The target is a YqcC family protein from Parashewanella: MTQLIQQKLQLIEQMLKKHDLWSAQTPTTEQLSSTTPFAYDVMPFEQWLQFIFIPKIQFLIDSEQALPSSMSISPMAEHVWGQQAQLEPLIELLKATDTLFND

The starting binder is a nanobody, numbered sequentially along its chain: QVQLQESGGGLVQPGGSLRLSCAASGRTSNVWASSWFRQAPGKEREFVAVAYRYSGRTFYADSVQGRFTVSRDDAKNTVYLQMNSLKPEDTAVYYCAIDIMIGVYSNERYWGQGTQVTVSA

The predicted pose of the binder on its target:
């Protein structure tokens, strides 16, 4: 389980980089201070994945804590990227990631 | 809860170095990220650097990239900011912040009280 999740995190990072969605610049102070789900009011979804989601899951793996038993990041991916055919593989990767957590 | 104490600030000449420390105490087991921010007089607080726990991955503001290094000592619950090649524009109160995981979609942030860094000839 943990090894499969680690592989998904690496693939998400690679796909974000491939599609020029991996930011070389850090988020603003306002963006890093958001308390809304996905930080949707201040941060693009890809930056939430880069700066919040991936580091949080990596923290759980490395601290040997239980991974979430419920995960639903792919609906947001469909919302923000669903009209961009070139991003379908990234959306499918996030669907597969949700499935690993929910099983 | 969680208490943060910054230290290491002071007066330094341009080109000099300082090392800031931020020691965390209390409920620190789910700290997943530690950050430094700064605020110059009359300006908004701005991001400086972040270190993610365990992975060692870091990100920096463009203005400090290559001059500042953030690091963690997990055994001491302490985050550091090594500041080299200091410039007058680095003069500010430096604040540490820690992020505690409540869940994947939720977070609790705590702030230190700040430590003054002054860079002048």
């Amino acid at each position: 389980m943990t090894q499969l999740i680690q592989q998904k995190l690496q693939l998400i990072e690679q796909m974000l980089k491939k599609h020029d969605l991996w930011s070389a610049q850090t988020p603003t102070t306002e963006q890093l201070s958001s308390t809304t789900p996905f930080a949707y009011d201040v941060m693009p979804f890809e930056q939430w994945l880069q700066f919040i989601f991936i580091p949080k899951i990596q923290f759980l793996i490395d601290s040997e804590q239980a991974l979430p038993s419920s995960m639903s990041i792919s609906p947001m991916a469909e919302h923000v990227w669903g009209q961009q055919a070139q991003l379908e593989p990234l959306i499918e990767l996030l669907k597969a990631t949700d499935t690993l957590f929910n099983d | 809860q969680v208490q943060l104490q910054e230290s290491g600030g002071g007066l330094v000449q341009p080109g000099g170095s300082l090392r800031l420390s931020c020691a965390a105490s209390g409920r620190t087991s789910n700290v997943w990220a530690s950050s430094w921010f700064r605020q110059a007089p009359g300006k908004e607080r701005e991001f400086v650097a972040v270190a993610y726990r365990y992975s060692g991955r870091t990100f920096y503001a463009d203005s400090v990239q290559g001059r500042f290094t953030v690091s963690r000592d997990d055994a001491k619950n302490t985050v550091y900011l090594q500041m080299n090649s200091l410039k007058p524009e680095d003069t500010a109160v430096y604040y540490c912040a820690i992020d505690i995981m409540i869940g994947v979609y939720s977070n609790e942030r705590y702030w230190g009280q700040g430590t003054q860094v002054t860079v002048s000839a």

Every structure and binding effect described here is a computed prediction, with no experimental measurement behind it.

## Mutant 1: S55G and F59Y

Both swaps are in the binder's CDR2, where Ser55 grazes target Gln58 and Asp62, and Phe59 rests against target Thr26 and Phe51. Predicted affinity rises, making this the best design so far.

Tyr59 keeps both ring contacts, and Gly55 only brushes Asp62. Binder Asn30, Tyr105 and Trp111 gain packing against target Phe59, Met71 and Thr29, respectively. The interface may settle more snugly, though neither swap can be credited alone.

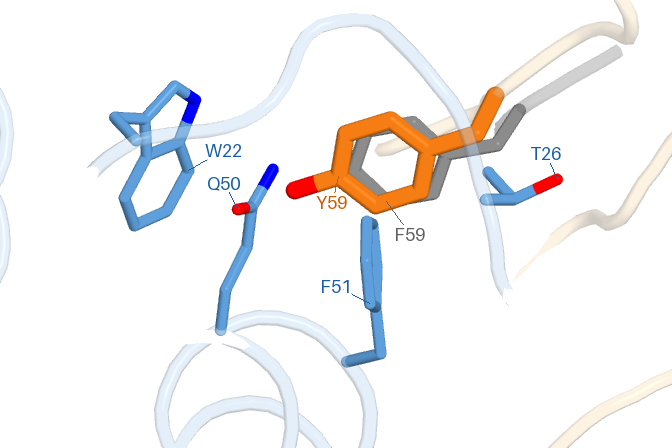
F59Y (old side chain gray, new orange) beside target Trp22, Thr26, Gln50 and Phe51 (blue). Dashes in these pictures mark polar contacts in a single prediction; the discussion ignores those that don't recur across predictions.

## Mutant 2: R53K and Y59G

Binder Arg53 leans on target Phe59, while the new Tyr59 covers target Thr26 and Phe51. This mutant is expected to be a much weaker binder and is dropped.

Lys53 preserves the arginine's contact, but Gly59 loses Phe51 and hardly reaches Thr26. The missing ring is the likelier cause, and new backbone hydrogen bonds to target Thr26 and Thr29 do not compensate.

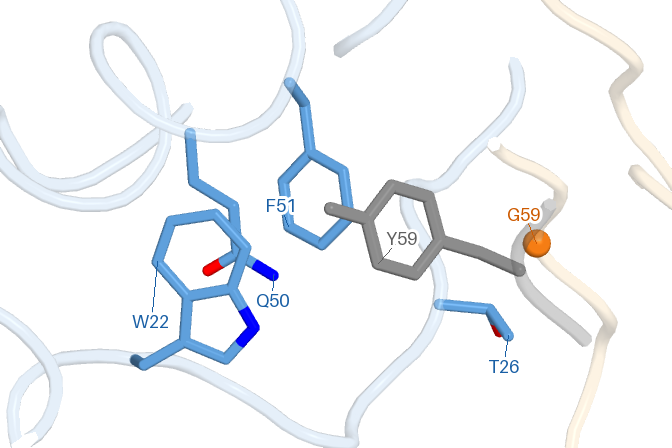
Y59G with target Trp22, Thr26, Gln50 and Phe51.

## Mutant 3: D99M and G103Y

In CDR3, Asp99 lightly touches target Leu32, and the backbone of Gly103 hydrogen-bonds to target Lys56. The pair is predicted to be very damaging.

No reliable binding arrangement emerges, so there are no new contacts to read. A bulky tyrosine might crowd the loop, but losing the aspartate could also matter.

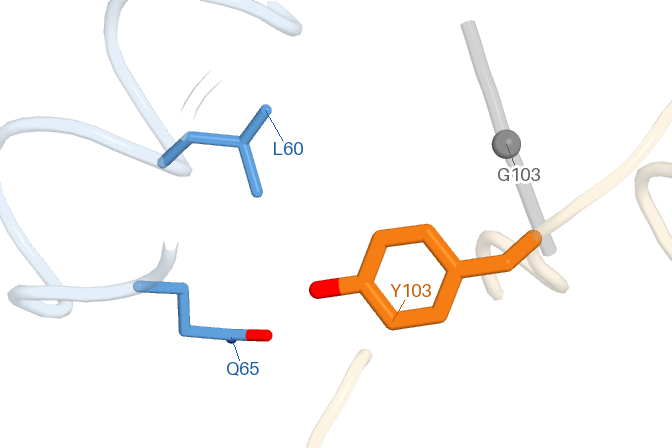
G103Y overlaid on the earlier pose, with target Leu60 and Gln65.

## Mutant 4: Y59R

Binder Tyr59, which lies against target Thr26 and Phe51, now changes alone. Predicted affinity falls sharply.

The model cannot place this binder with confidence. A flexible, charged arginine is probably a poor substitute for an aromatic ring on this patch.

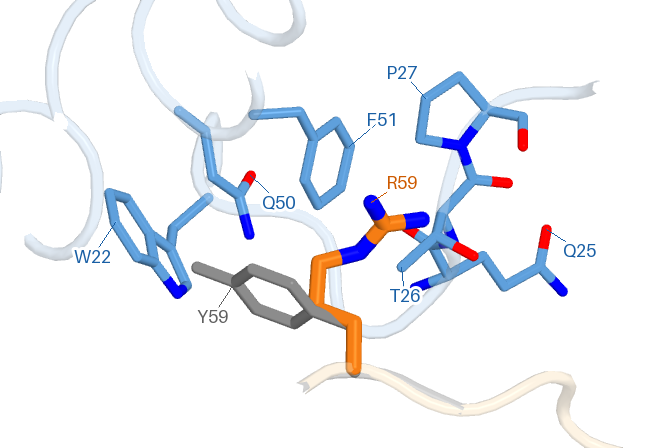
Y59R overlaid on the earlier pose, with target Trp22, Thr26, Pro27 and Phe51.

## Mutant 5: V31T and N107R

Val31 in CDR1 skims target Phe59, and Asn107 in CDR3 skims target Leu32 and Lys56. Predicted affinity holds steady, and neither swap is kept.

Thr31 stays peripheral. Arg107 packs against Leu32 and hydrogen-bonds to its backbone, while binder Tyr105 trades packing on target Met71 for a bond to the target Ser72 backbone. Gains and losses may cancel.

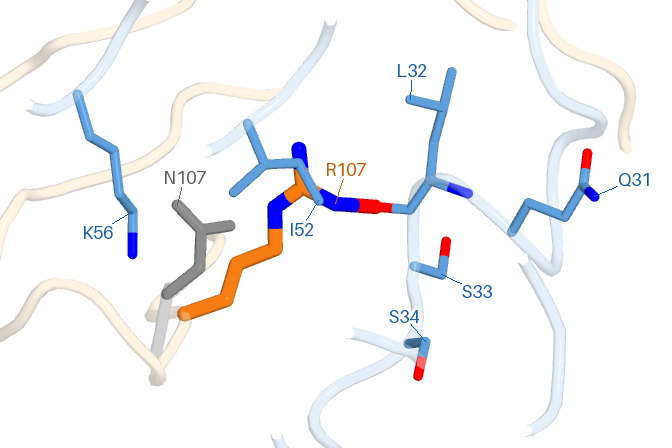
N107R with target Leu32, Ser33, Ile52 and Lys56.

## Mutant 6: Y54G and V104I

Tyr54 in CDR2 contacts target Phe59, Asp62 and Ser63. Val104 in CDR3 sits against target Trp48, Pro68 and Met71, with its backbone bonded to target Lys56. The mutant is predicted to bind better and becomes the best design so far.

Ile104 retains that bond and Met71, and now packs against target Phe53, Lys56 and Ile57. Its extra carbon may fill this largely hydrophobic site better. Gly54 makes little contact, but binder Gly55 gains a backbone hydrogen bond to Asp62, and binder Tyr59 bonds to target Gln50. Either swap could be responsible.

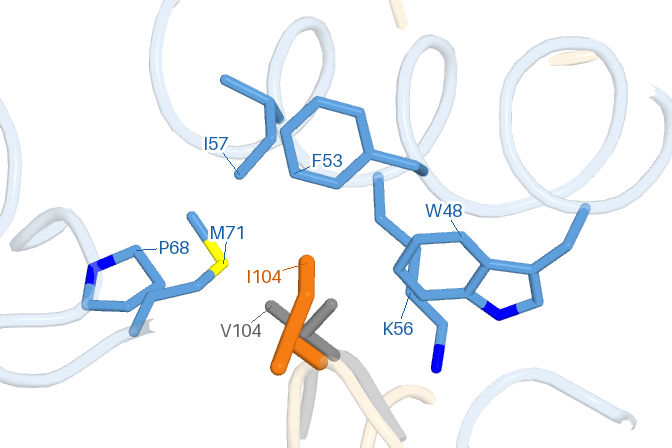
V104I with target Trp48, Phe53, Lys56, Ile57, Pro68 and Met71.

## Mutant 7: V31A

Binder Val31 has only a glancing contact with target Phe59. Trimming it is predicted to be tolerated, with no gain to carry forward.

Ala31 makes the same faint contact, suggesting that the valine's branches add little.

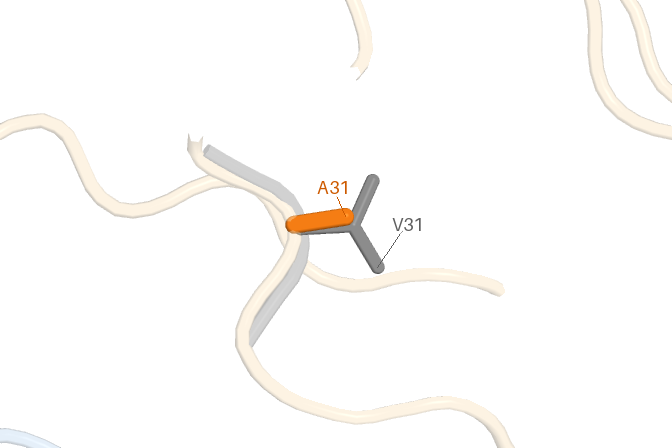
V31A, with no target residue close enough to draw.

## Mutant 8: S29E

Ser29 in CDR1 also just brushes target Phe59. The mutant scores level with the best design so far, so serine stays.

Glu29 remains on the fringe and finds no partner for its charge.

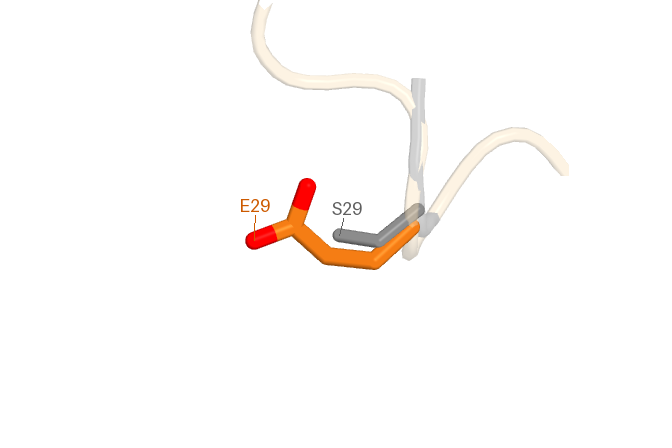
S29E, with no target residue close enough to draw.

## Mutant 9: S29R and Y52I

Alongside the peripheral Ser29, this mutant changes Tyr52 in CDR2, which packs against target Phe51 and Pro55 and hydrogen-bonds to the Phe51 backbone. It is predicted to bind worse and is set aside.

Arg29 reaches target Gln65, but binder Ile52 keeps only Pro55. The binder's hydrogen bonds to target Asp62 and Gln50 also disappear. Isoleucine has neither tyrosine's reach nor its hydroxyl, making it the more plausible culprit.

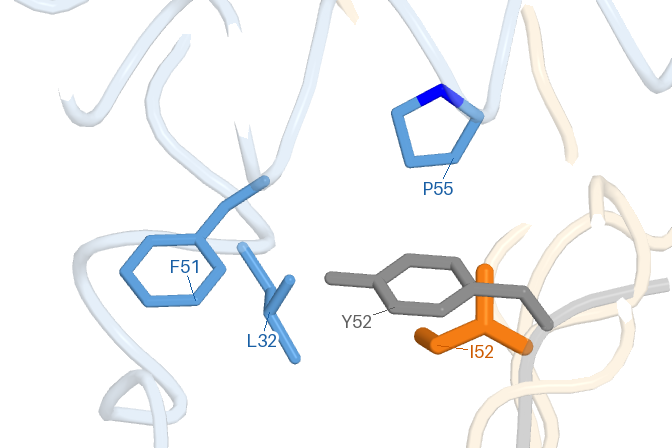
Y52I with target Leu32, Phe51 and Pro55.

## Mutant 10: W32I and G103M

Trp32 in CDR1 spans target Ile52, Pro55, Lys56 and Phe59, while binder Gly103 bonds to Lys56 through its backbone. The result scores far below the best design so far.

Its placement on the target is uncertain. Isoleucine is unlikely to cover as much helix surface as tryptophan, and methionine may crowd CDR3, but the two effects cannot be separated.

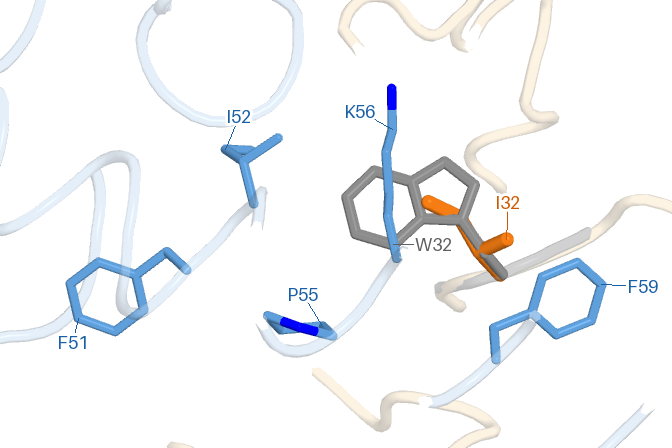
W32I overlaid on the earlier pose, with target Phe51, Ile52, Pro55, Lys56 and Phe59.

## Mutant 11: I104Q and S106D

Binder Ile104 nestles among target Phe53, Lys56, Ile57 and Met71, and both it and binder Ser106 make backbone hydrogen bonds to Lys56. Predicted affinity barely moves, and the swaps are not adopted.

The contacts change considerably. Gln104 moves to target Pro68 and hydrogen-bonds to target Ser69. Binder residues 103, 104 and 106 lose their bonds to Lys56, while binder Tyr105 gains one. The loop seems to have an alternative fit that accommodates a polar residue.

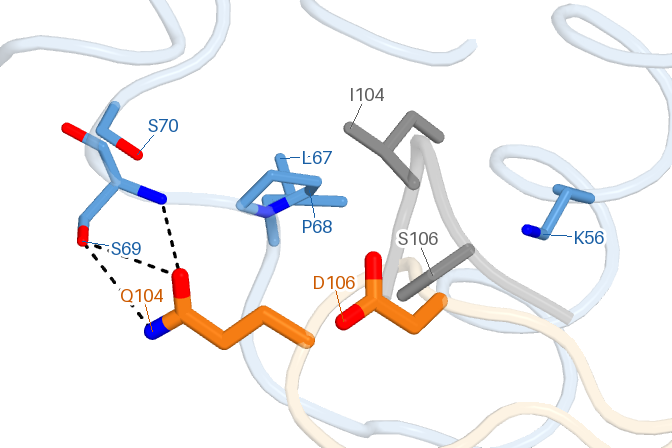
I104Q and S106D with target Lys56, Pro68 and Ser69, the old binder overlaid on the new pose.

## Mutant 12: N30R

Asn30 in CDR1 hydrogen-bonds to target Gln65. This mutant is expected to be a stronger binder and takes over as the best design so far.

Arg30 keeps the bond, and the backbone of binder Ser29 adds another to Gln65. The longer side chain may let the loop sit where both can form. With no other swap present, the gain belongs to N30R.

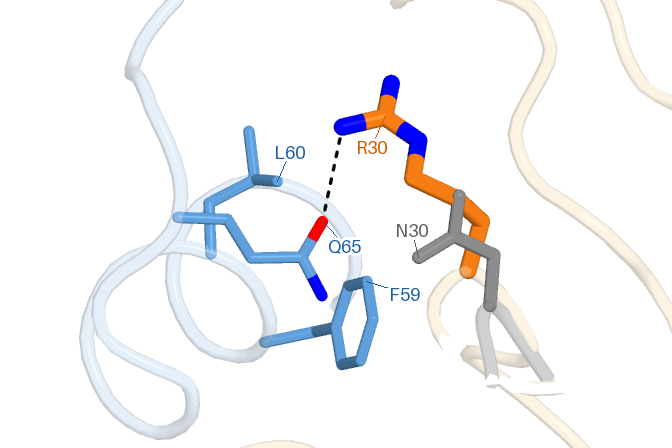
N30R with target Phe59, Leu60 and Gln65.

## Mutant 13: Y105F and N107H

Binder Tyr105 packs against target Phe38 and Trp48 and hydrogen-bonds to the target Ser72 backbone. Binder Asn107 grazes target Leu32, Ser33, Thr35 and Lys56. The pair is predicted to be neutral and is not kept.

Phe105 keeps the aromatic packing but loses the hydrogen bond. His107 bonds to Lys56 and the Leu32 backbone. Either these changes offset each other or neither matters much.

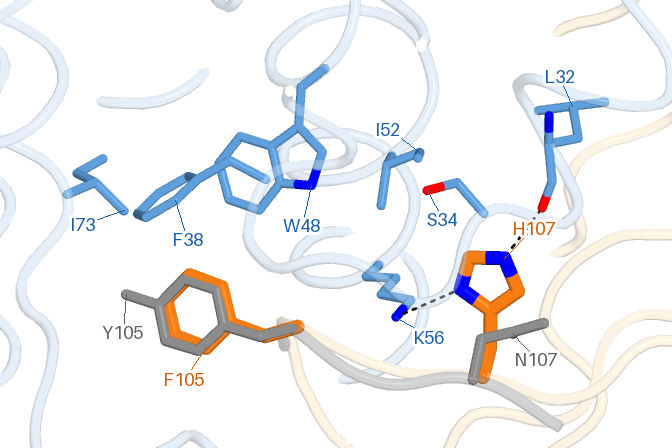
Y105F and N107H with target Leu32, Phe38, Trp48 and Lys56.

## Mutant 14: Y52S

This single swap replaces binder Tyr52, with its packing against target Phe51 and Pro55 and its bond to the Phe51 backbone. Predicted affinity falls steeply.

Ser52 scarcely reaches Pro55, and binder Arg57 loses its packing against target Trp22. Serine has a hydroxyl but is too short to deliver it. Together with Y52I, this suggests that the site needs both the ring and a hydroxyl at its tip.

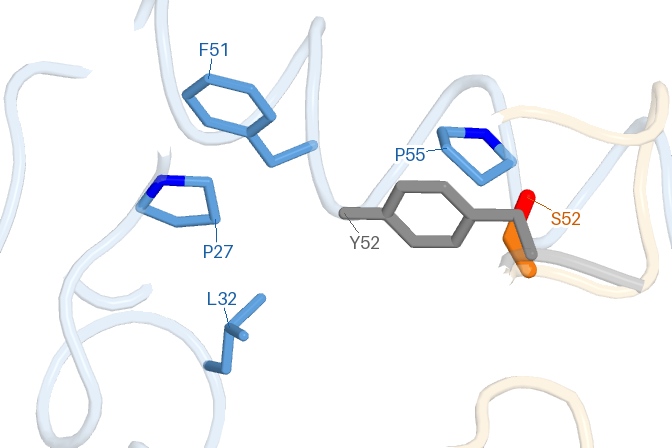
Y52S with target Pro27, Leu32, Phe51 and Pro55.

## Mutant 15: N107H and E108V

Binder Asn107 lies loosely near target Leu32, Ser33, Thr35 and Lys56, and binder Glu108 has no steady target contact. The mutant is expected to bind about as well as the best design so far, which stays in place.

His107 again bonds to Leu32 and Lys56, while Val108 makes no lasting contact. Tyr105 is intact this time, so the histidine's bonds appear to add little, perhaps because they only replace bonds to water.

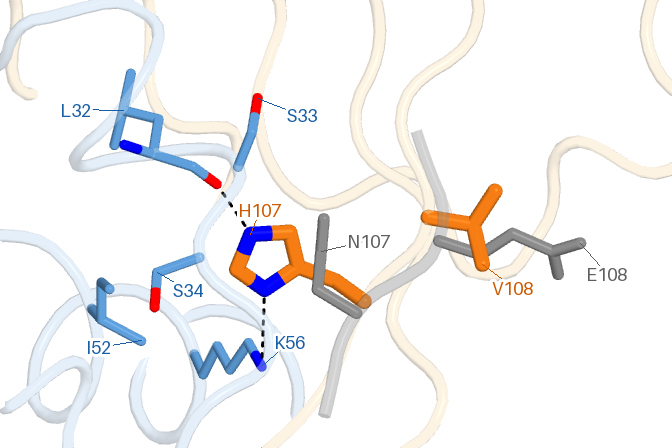
N107H and E108V with target Leu32, Ser33 and Lys56.

## Mutant 16: G103S

Binder Gly103 meets target Lys56 through a backbone hydrogen bond. Serine is predicted to be tolerated without advantage, so glycine remains.

The bond survives. A small side chain appears to fit, whereas the larger tyrosine and methionine were tried only with other swaps.

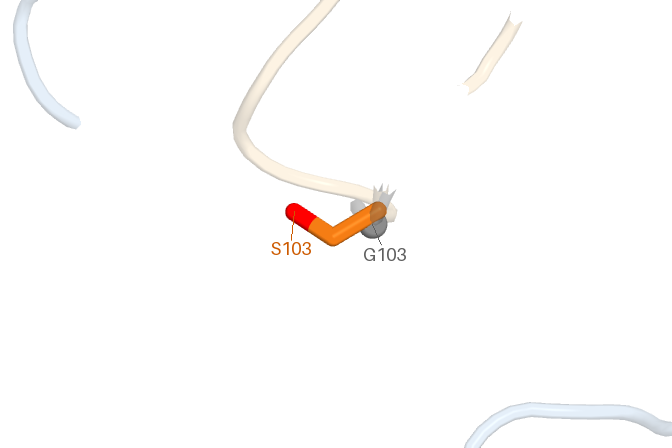
G103S, with no target residue close enough to draw.

## Mutant 17: V31P and S106N

Binder Val31 skims target Phe59, and the backbone of binder Ser106 bonds to target Lys56. The combination is expected to be a weaker binder and is discarded.

Both new residues keep those contacts, but binder Ser29 and Arg30 lose their bonds to target Gln65. Since threonine and alanine were tolerated at position 31, proline's rigid backbone may be distorting CDR1. A contribution from Asn106 cannot be excluded.

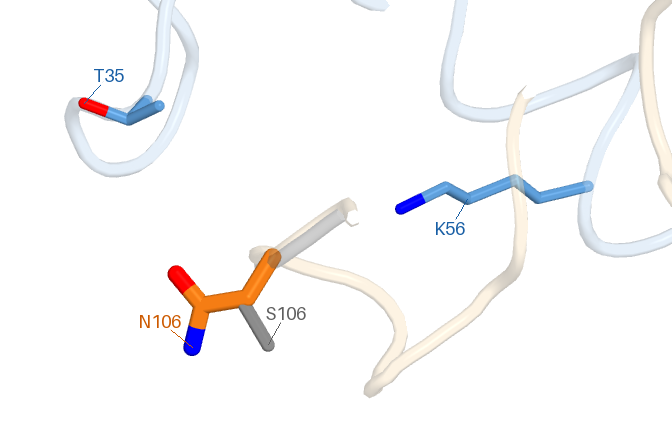
S106N with target Thr35 and Lys56.

## Mutant 18: S29E

This swap returns in a new setting, with the backbone of binder Ser29 now bonded to target Gln65. Predicted affinity is essentially unchanged, and serine is retained.

Glu29 makes the same bond, as one might expect of a contact that does not use the side chain.

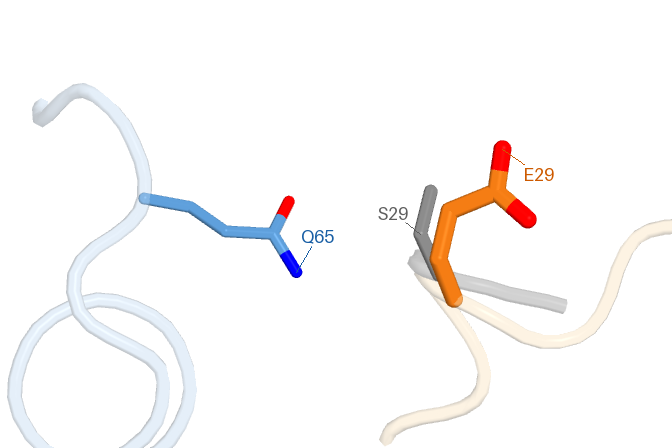
S29E with target Gln65.

## Mutant 19: Y59P

Binder Tyr59 now rests against target Thr26, Pro27 and Phe51. The proline mutant is predicted to bind much worse and is rejected.

Pro59 only brushes those residues, and binder Tyr52 also loses its packing against Phe51. Like glycine and arginine, proline lacks the aromatic face this patch seems to favor, and it may disturb the backbone too.

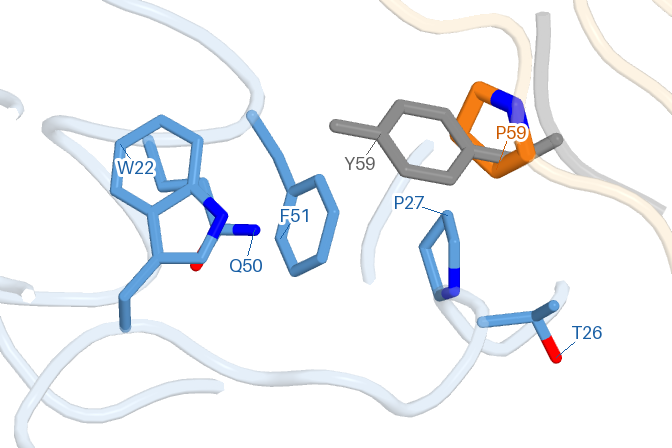
Y59P with target Trp22, Thr26, Pro27, Gln50 and Phe51.

## The resulting design

The best design overall is mutant 12, carrying N30R, Y54G, S55G, F59Y and V104I. It is predicted to bind far better than the starting nanobody, with moderate confidence in the modelled interface.

Its sequence is: QVQLQESGGGLVQPGGSLRLSCAASGRTSRVWASSWFRQAPGKEREFVAVAYRGGGRTYYADSVQGRFTVSRDDAKNTVYLQMNSLKPEDTAVYYCAIDIMIGIYSNERYWGQGTQVTVSA

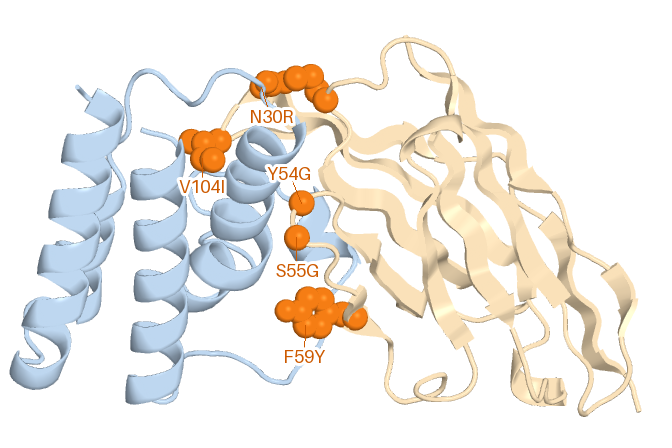
The final complex, with the target pale blue, the binder pale orange and the side chains that differ from the start as orange spheres.

## What this target wants

The predictions favor aromatic side chains around the target helix running from Phe51 to Phe59. The clearest cases are binder Tyr52, which supplies packing and a hydrogen bond at Phe51, and an aromatic at binder position 59, against target Thr26, Pro27 and Phe51. Binder Trp32 also covers this helix, although it was never changed alone.

In CDR3, the favored design bonds to target Lys56 through the backbones of residues 103, 104 and 106. It has a small residue at 103, isoleucine at 104 against target Phe53, Ile57 and Met71, and an aromatic at 105 against target Phe38 and Trp48. A polar alternative at 104 and 106 is tolerated. Binder Met101 on target Phe59 and Leu60, and the salt bridge from binder Arg57 to target Glu13, remain untested.

At the edges, the predictions favor binder Arg30 near target Gln65 and accommodate glycines at binder positions 54 and 55 near target Asp62. Binder positions 29, 31, 107 and 108 accept some substitutions without predicted gain. Above all, the predictions argue against removing the rings at binder positions 52 and 59. On evidence from paired swaps only, they also caution against shrinking Trp32, adding bulk at 103 or placing proline at 31.